Mutating a nanobody against a NifB/NifX family protein

The target was a cyanobacterial NifB/NifX family molybdenum-iron cluster-binding protein, or possibly one domain of it: MKIAVPVASNEGLNALLGDSFGRSDYFAIIELENTSLEFIANPARQENSGAGIKAVQAVAEAGVEAIVVPRLGAKAIAALKDAGITAFECSGTHLERAIEAFRAGELSEFSPEGCGHKH

The starting binder was a 124-residue nanobody, numbered sequentially along the chain: QVQLQESGGGLVQAGGSLRLSCAASGRNTWVKTIGWFRQAPGKEREFVATVDVSDGRTVYADFVKGRFTLSRDNAKNMVYLQMNSLKPEDTAVYYCGAYLSNTPPDSVNTVAYWGQGTQVTVSS

Structure prediction before any mutation:
């Protein structure tokens, strides 16, 4: 299973999660079954609008099946659904902890209605 | 979670030798290889050498050409880089890195844990 996590830097598993899916500088791409890690630059970070949609395109092209992110807008949620990508909520931590929480099944999935918490 | 600390850098004349050490602490069962990278001023960080922590297999960058030897002491969680026949172009900050896969990295983008670096300066 391949997942993507937005991160502030490409400094390994100690990288902090980025504040948002569309505007973080990097994505960490993790293949959980073969325990591989790769950082890619986020092509969407410079967008004035539509960054979430462009970020969805980037992770879909990487073959990602799930994302672990702090926030999502309704348009990004719809685009992820269309791409068959499941989104999980995680914020305020570093990459290694986010991966551990995902593997442990501790993260909540985002609602199809754009999250009632007004992200 | 793994922490890496480099030591052994310094100033040496061309043709000289240095031995770098990387102390690893903490544990992550996903770590498969530990290795060395270097970064000269104004350049990208580049691969130098790796060792598989399970079987001891080593891989070296082509520019090493037998001048560097990587070894390990698993009881002490130490990895060593013996650098011989040093040249001025070997001047760089040397970083220890740990990887989650057995595939040697072609770039820094696959490293899971970094050390803080140790300076090596080779005078002509």
């Amino acid at each position: 299973m391949k997942i993507a996590v937005p991160v502030a830097s490409n400094e390994g598993l100690n990288a902090l999660l980025g504040d948002s899916f569309g505007r973080s500088d990097y994505f960490a791409i993790i293949e959980l079954e073969n325990t591989s890690l790769e950082f890619i630059a986020n092509p969407a970070r410079q967008e004035n609008s539509g960054a979430g949609i462009k970020a969805v395109q980037a992770v879909a092209e990487a073959g990602v099946e799930a994302i672990v992110v702090p926030r999502l807008g309704a348009k990004a949620i719809a685009a992820l659904k269309d791409a068959g990508i499941t989104a999980f909520e995680c914020s305020g931590t570093h990459l290694e902890r986010a991966i551990e929480a995902f593997r442990a099944g501790e993260l909540s999935e985002f609602s199809p209605e754009g999250c009632g918490h007004k992200h | 979670q793994v922490q890496l600390q480099e030591s052994g850098g310094g100033l040496v004349q061309a043709g000289g030798s240095l031995r770098l050490s990387c102390a690893a602490s903490g544990r992550n069962t996903w770590v498969k290889t530990i290795g060395w990278f270097r970064q000269a001023p104004g350049k990208e960080r580049e691969f130098v050498a790796t060792v598989d922590v399970s079987d001891g297999r080593t891989v070296y960058a082509d520019f090493v050409k037998g001048r560097f030897t990587l070894s390990r002491d698993n009881a002490k969680n130490m990895v060593y880089l013996q650098m011989n026949s040093l040249k001025p172009e070997d001047t760089a900050v040397y970083y220890c890195g740990a990887y989650l896969s057995n595939t040697p990295p072609d770039s820094v983008n696959t490293v899971a844990y970094w050390g803080q670096g140790t300076q090596v300066t080779v005078s002509s």

The site comprised the target's loop from Asn10 to Leu13, a strand from Thr35 to Phe39 with Asn34 just before it, and Glu96 on a helix. All structures and binding effects here were computed rather than measured, and the predictions could be mistaken.

At the outset, CDR3 made backbone-to-backbone hydrogen bonds from Asn109 to target Phe39 and from Ala112 to target Leu13. Binder Leu100 lay against target Leu13 and Leu37, Tyr113 against Leu13 and Glu96, and framework Trp114 against Glu11. Target Glu96 also touched the binder's Gln1 and hydrogen-bonded to its Asn28 and Tyr113. In CDR1, Trp30 rested on target Leu32, Thr35, Ile99 and Arg103. A script chose the mutations, and each variant was compared with the reference, the best design up to that point.

The V31I and V53W form of the binder was predicted to grip the target less tightly. Neither valine, in CDR1 and CDR2 respectively, had made steady contact, and the variant could not be placed reliably on the target. The contacts offered no explanation.

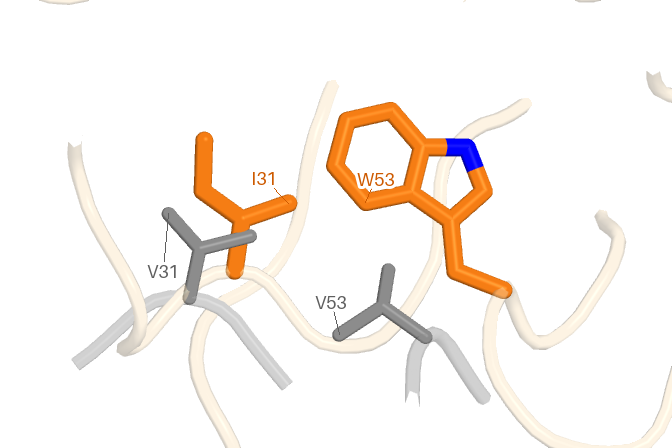
V31I and V53W, with no target residue near enough to draw; close-ups show old side chains in gray, new ones in orange and target residues in blue. Here and below, any dashes link polar atoms that lie close in one sampled model; the text follows the consensus of the predictions, so the two can differ.

With N28L and L100I, affinity was expected to decrease. No dependable pose emerged, but leucine could not have supplied Asn28's hydrogen bond to target Glu96. Isoleucine branches closer to the backbone than leucine and may also have fitted less well against target Leu13 and Leu37.

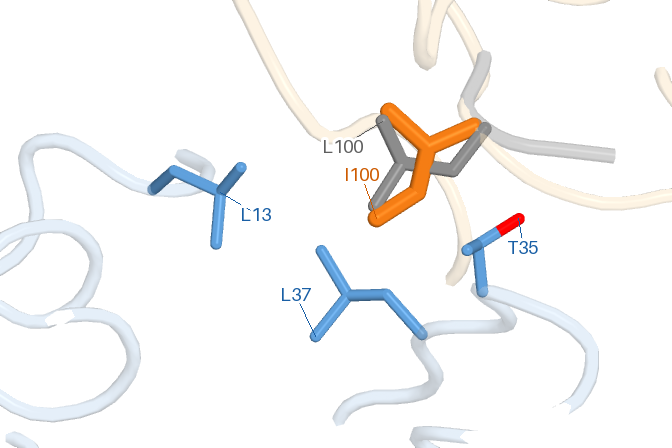
L100I beside target Leu13, Thr35 and Leu37.

Y99F with P104R was a predicted gain for binding, and became the reference. Neither CDR3 position touched the target steadily before or after. Nearby, however, binder Thr103 gained a hydrogen bond to the backbone of target Leu37, and Leu100 traded target Leu13 for Thr35. Removing a proline may have let the loop settle along the strand, although the two mutations were not separated.

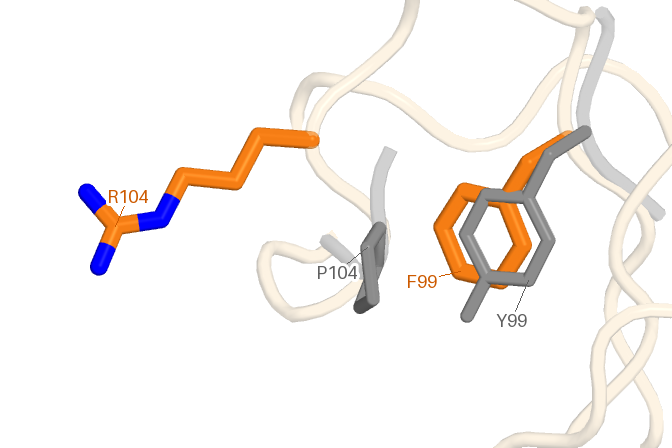
Y99F and P104R, with no target residue within drawing range.

Once T103D and T110S were in the sequence, computed affinity was higher, and both were carried forward. Asp103 hydrogen-bonded to target Ser36, whose hydroxyl is a natural partner for a carboxylate, in place of threonine's bond to the Leu37 backbone. Ser110 now bonded to that backbone, whereas Thr110 had leaned on target Glu38. Binder Ser101 came to rest on Ser36, while Trp30 lost target Thr35 and Arg103, and Leu100 lost Leu37. Polar pairing along the strand seemed to outweigh the lost packing.

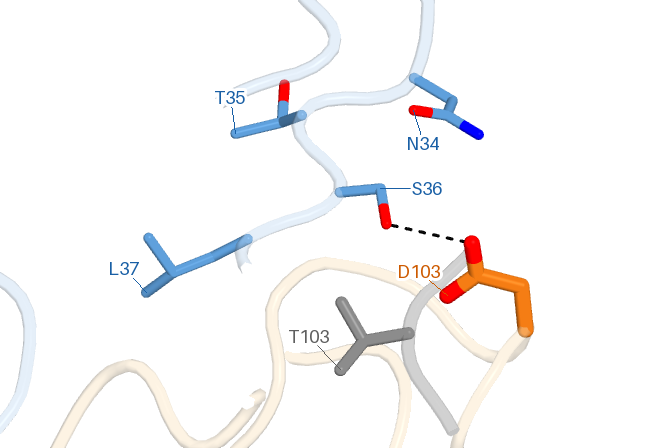
T103D with target Asn34, Thr35, Ser36 and Leu37.

The modelled verdict on V53W with D103T was greatly reduced binding. Trp53 made no steady contact. The restored Thr103 returned to the backbone of target Leu37, giving up the bond to Ser36, and binder Ser101 left Ser36 too. Trp30 regained target Thr35 and Arg103, and binder Asn102 touched Asn34, evidently without compensating. This suggested that holding Ser36 mattered, though Trp53 could have contributed to the loss.

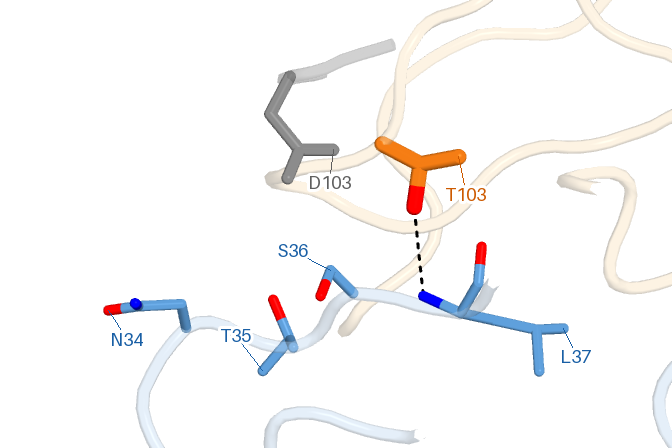
D103T with target Asn34, Thr35, Ser36 and Leu37.

The binder carrying S101Q, R104L and Y113G was predicted to hold the target far less tightly, and it had no reliable pose. Glycine removed the ring that had covered target Leu13 and the hydroxyl that had bonded to Glu96. Glutamine also crowded more atoms into Ser101's place against Ser36, and leucine removed a positive charge that had grazed Glu38. Any of these could have been costly.

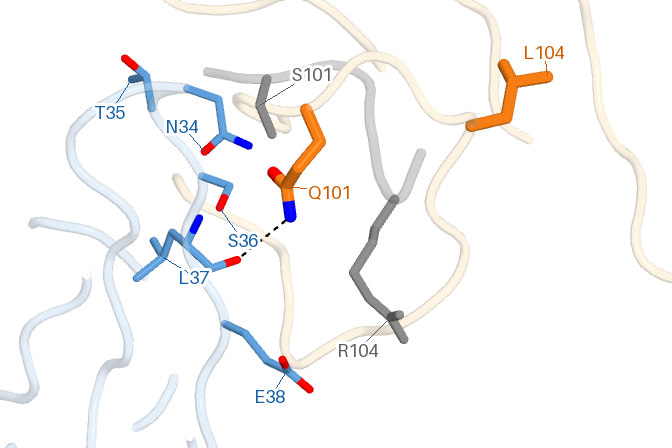
S101Q and R104L along the target from Asn34 to Glu38.

Given S101T and S110N, affinity was expected to fall sharply. Thr101 still sat on target Ser36 and Asn110 still bonded to the Leu37 backbone, but the unchanged Asp103 lost its hydrogen bond to Ser36. The slightly larger side chains may have kept their own contacts at a neighbor's expense.

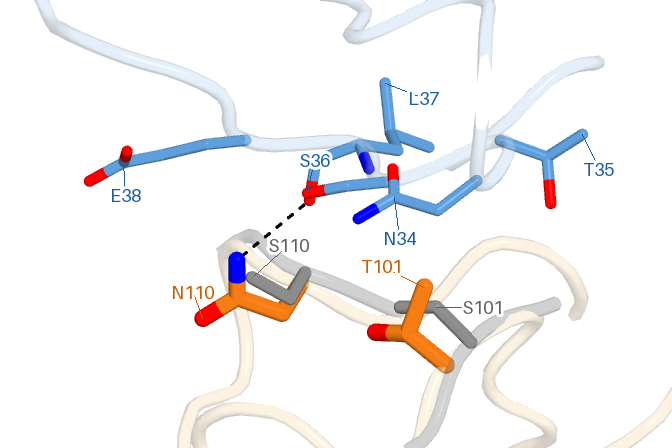
S101T and S110N along the target from Asn34 to Glu38.

L100T with S101L was a large predicted loss for binding. Leu100 had packed against target Thr35 and Ser101 against Ser36, and the variant could not be positioned with confidence. Shortening the first side chain while making the second bulky and nonpolar plausibly spoiled the fit to the strand.

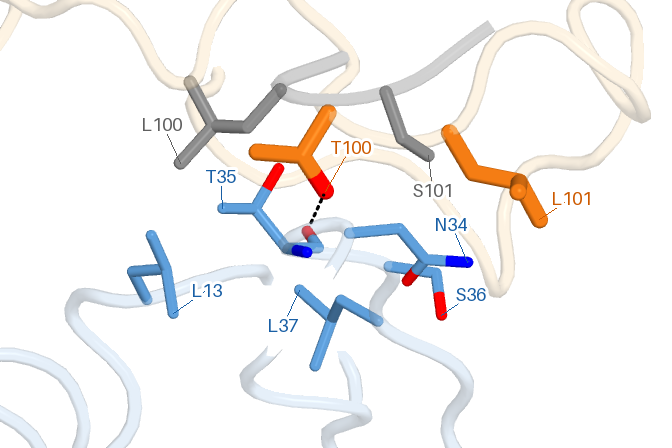
L100T and S101L near target Leu13 and Asn34 to Leu37.

With S101Y and V111F in place, computed affinity was much lower, and the pose was uncertain. Ser101 had sat against target Ser36, while Val111 had only brushed Gly12, Leu37 and Phe39. Such light contact need not have meant there was room for an aromatic ring.

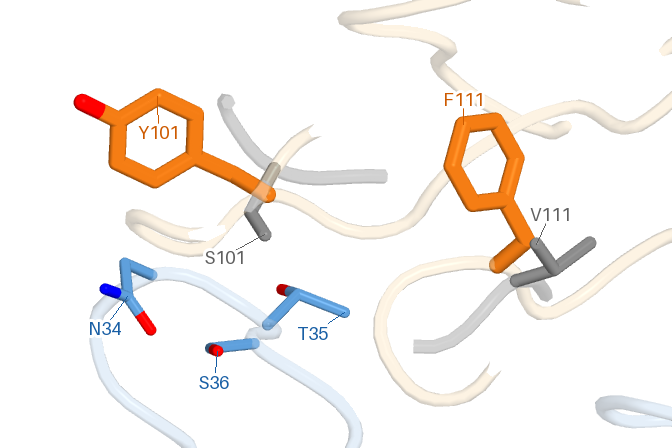
S101Y and V111F laid onto the reference pose, with target Asn34, Thr35 and Ser36.

For N109F with V111Y, the prediction was greatly reduced binding, again without a trustworthy pose. Asn109 had packed on target Phe39 as well as pairing with its backbone. Phenylalanine can make the same backbone bond in principle, so the trouble may have been fitting two new rings around that pairing.

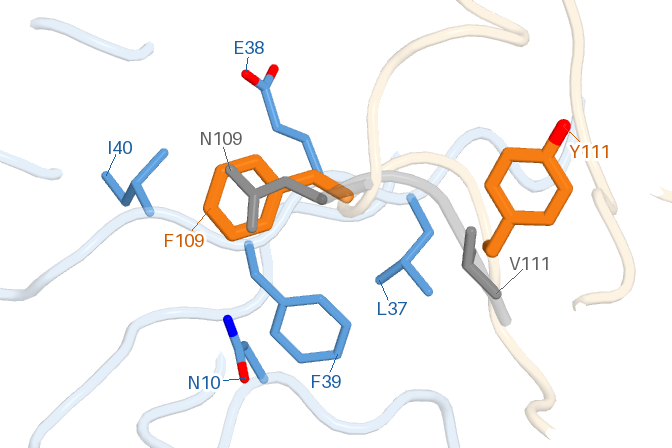
N109F and V111Y laid onto the reference pose, with target Asn10 and Leu37 to Ile40.

The S101A and R104Y form was modelled as gripping the target far less tightly. Ala101 still touched target Ser36, and Tyr104 lost arginine's glancing contact with Glu38. So small a change in contacts explained little, though losing the serine hydroxyl or the charge near Glu38 might have mattered.

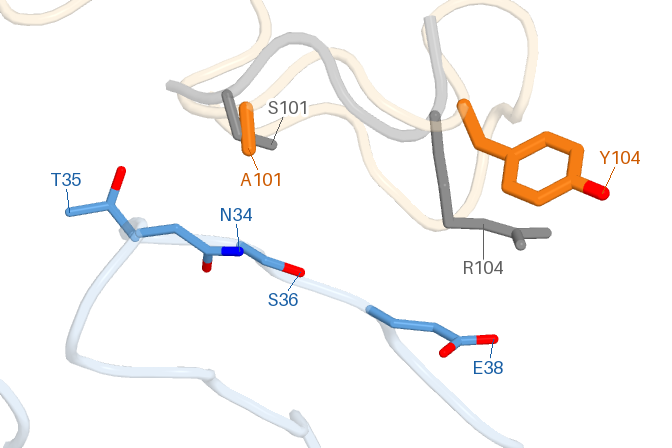
S101A and R104Y with target Asn34, Thr35, Ser36 and Glu38.

In the case of S101G with V111I, affinity was expected to drop steeply, and no convincing pose was found. Glycine left no side chain to meet target Ser36 and may have loosened the loop. Isoleucine added bulk where valine had skimmed target Gly12, Leu37 and Phe39.

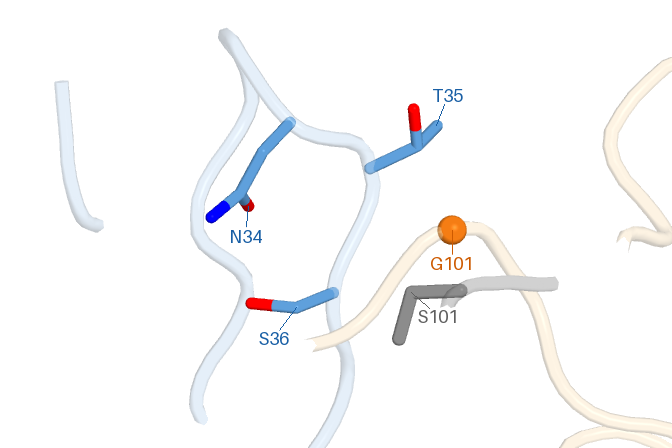
S101G beside target Asn34, Thr35 and Ser36.

R104V with V111I was a heavy loss for predicted binding, and also lacked a reliable pose. Both original residues had touched the target only lightly. Valine could offer no charge to target Glu38, and V111I was shared with the previous variant, so either mutation could have been responsible.

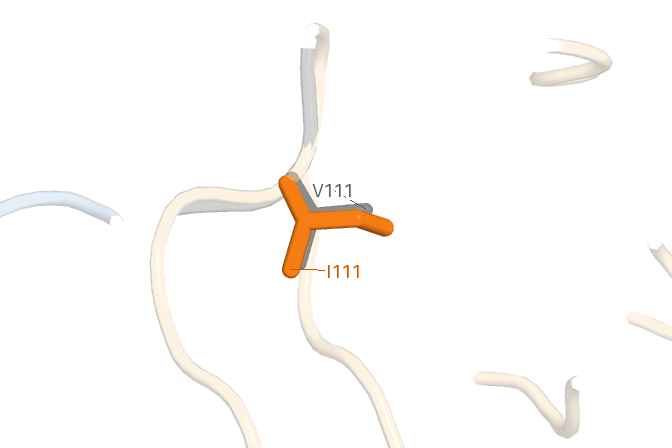
V111I, with no target residue near enough to draw.

Once V53W, R104G and D106N were introduced, modelled affinity was far lower. None of the new residues contacted the target steadily, and Arg104's slight touch on Glu38 was gone. Binder Leu100 regained target Leu13, but Asp103 lost its bond to Ser36, perhaps because the neighboring glycine made the loop more flexible.

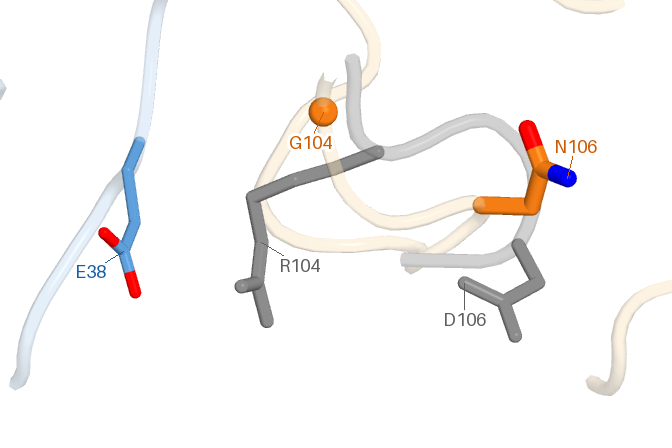
R104G and D106N near target Glu38.

The computed verdict on D103Y, S110A and A112V was much weaker binding, with no dependable pose. Tyrosine replaced the carboxylate that had bonded to target Ser36, and alanine removed the hydroxyl at the position bonded to the Leu37 backbone. Valine added bulk where Ala112 had paired closely with target Leu13. Their separate costs could not be told apart.

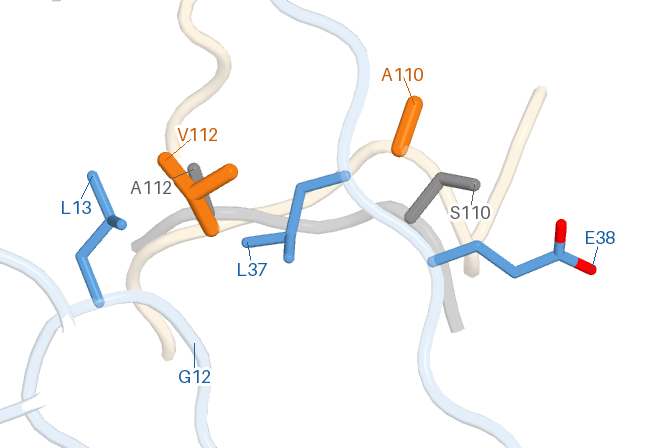
A112V and S110A with target Gly12, Leu13, Leu37 and Glu38.

The form with T33N, V53W and P105V was predicted to grip the target more tightly, and became the reference. None of these positions, in CDR1, CDR2 and CDR3 respectively, made steady contact before or after. Yet binder Asp103 now packed against target Ser36, and Arg104 hydrogen-bonded to Ser36 and the Leu37 backbone while forming a salt bridge with Glu38. Replacing the adjacent proline may have let the arginine reach the strand, but no variant isolated that effect. V53W, previously seen only in losing variants, was at least tolerated in this company.

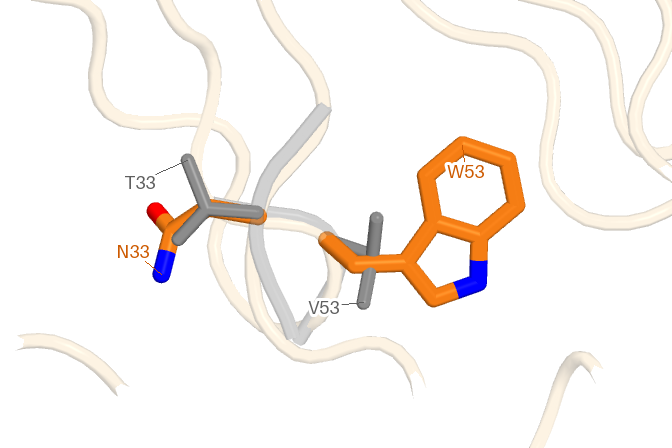
T33N and V53W, with no target residue within drawing range.

With S101G and R104S, affinity was expected to decrease greatly. Ser104 kept none of arginine's contacts with target Ser36, Leu37 and Glu38, and Gly101 merely grazed Thr35 instead of resting on Ser36. Binder Asp103 also let go of Ser36, and Tyr113 no longer packed on Glu96. The contacts along the strand appeared to depend on one another.

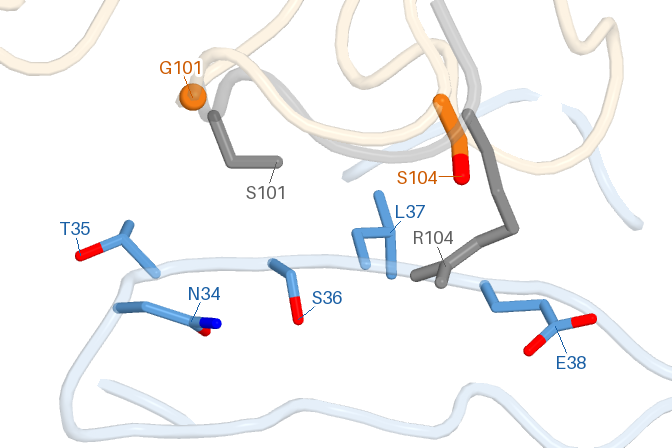
R104S and S101G along the target from Asn34 to Glu38.

The best design overall carried T33N, V53W, Y99F, T103D, P104R, P105V and T110S. It had a confidently modelled interface and was predicted to bind far better than the start: QVQLQESGGGLVQAGGSLRLSCAASGRNTWVKNIGWFRQAPGKEREFVATVDWSDGRTVYADFVKGRFTLSRDNAKNMVYLQMNSLKPEDTAVYYCGAFLSNDRVDSVNSVAYWGQGTQVTVSS

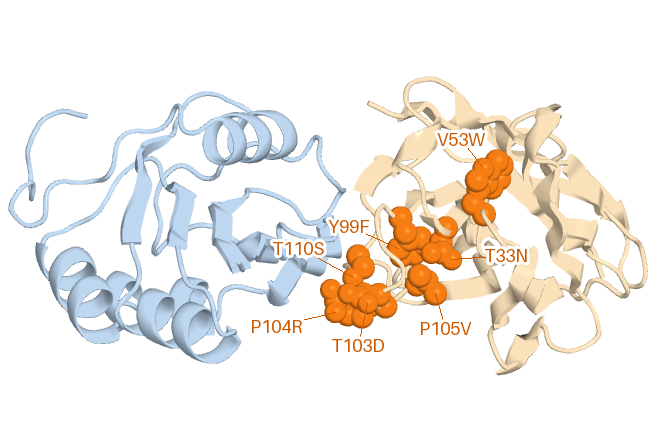
The final complex, with the target in pale blue, the binder in pale orange and side chains that differ from the start as orange spheres.

The predictions favored a CDR3 that met the target's strand with polar side chains. That meant Asp103 bonding to target Asn34 and Ser36, a long, positive Arg104 reaching Ser36, the Leu37 backbone and Glu38, and a small Ser110 bonding to the Leu37 backbone. Beside them, Leu100 covered target Thr35 and Ser101 fitted against Ser36. The rest of the interface relied on Asn109 pairing with target Phe39 and bonding to Asn10, a compact Ala112 against Leu13, Tyr113 bridging Leu13 and Glu96, and Trp114 on Glu11.

The predictions disfavored replacing binder Ser101 or Arg104, enlarging Val111, and changes that cost Asp103 its bond to target Ser36, even when other packing was gained. Because every variant combined mutations, these were recurring patterns rather than verdicts on single residues.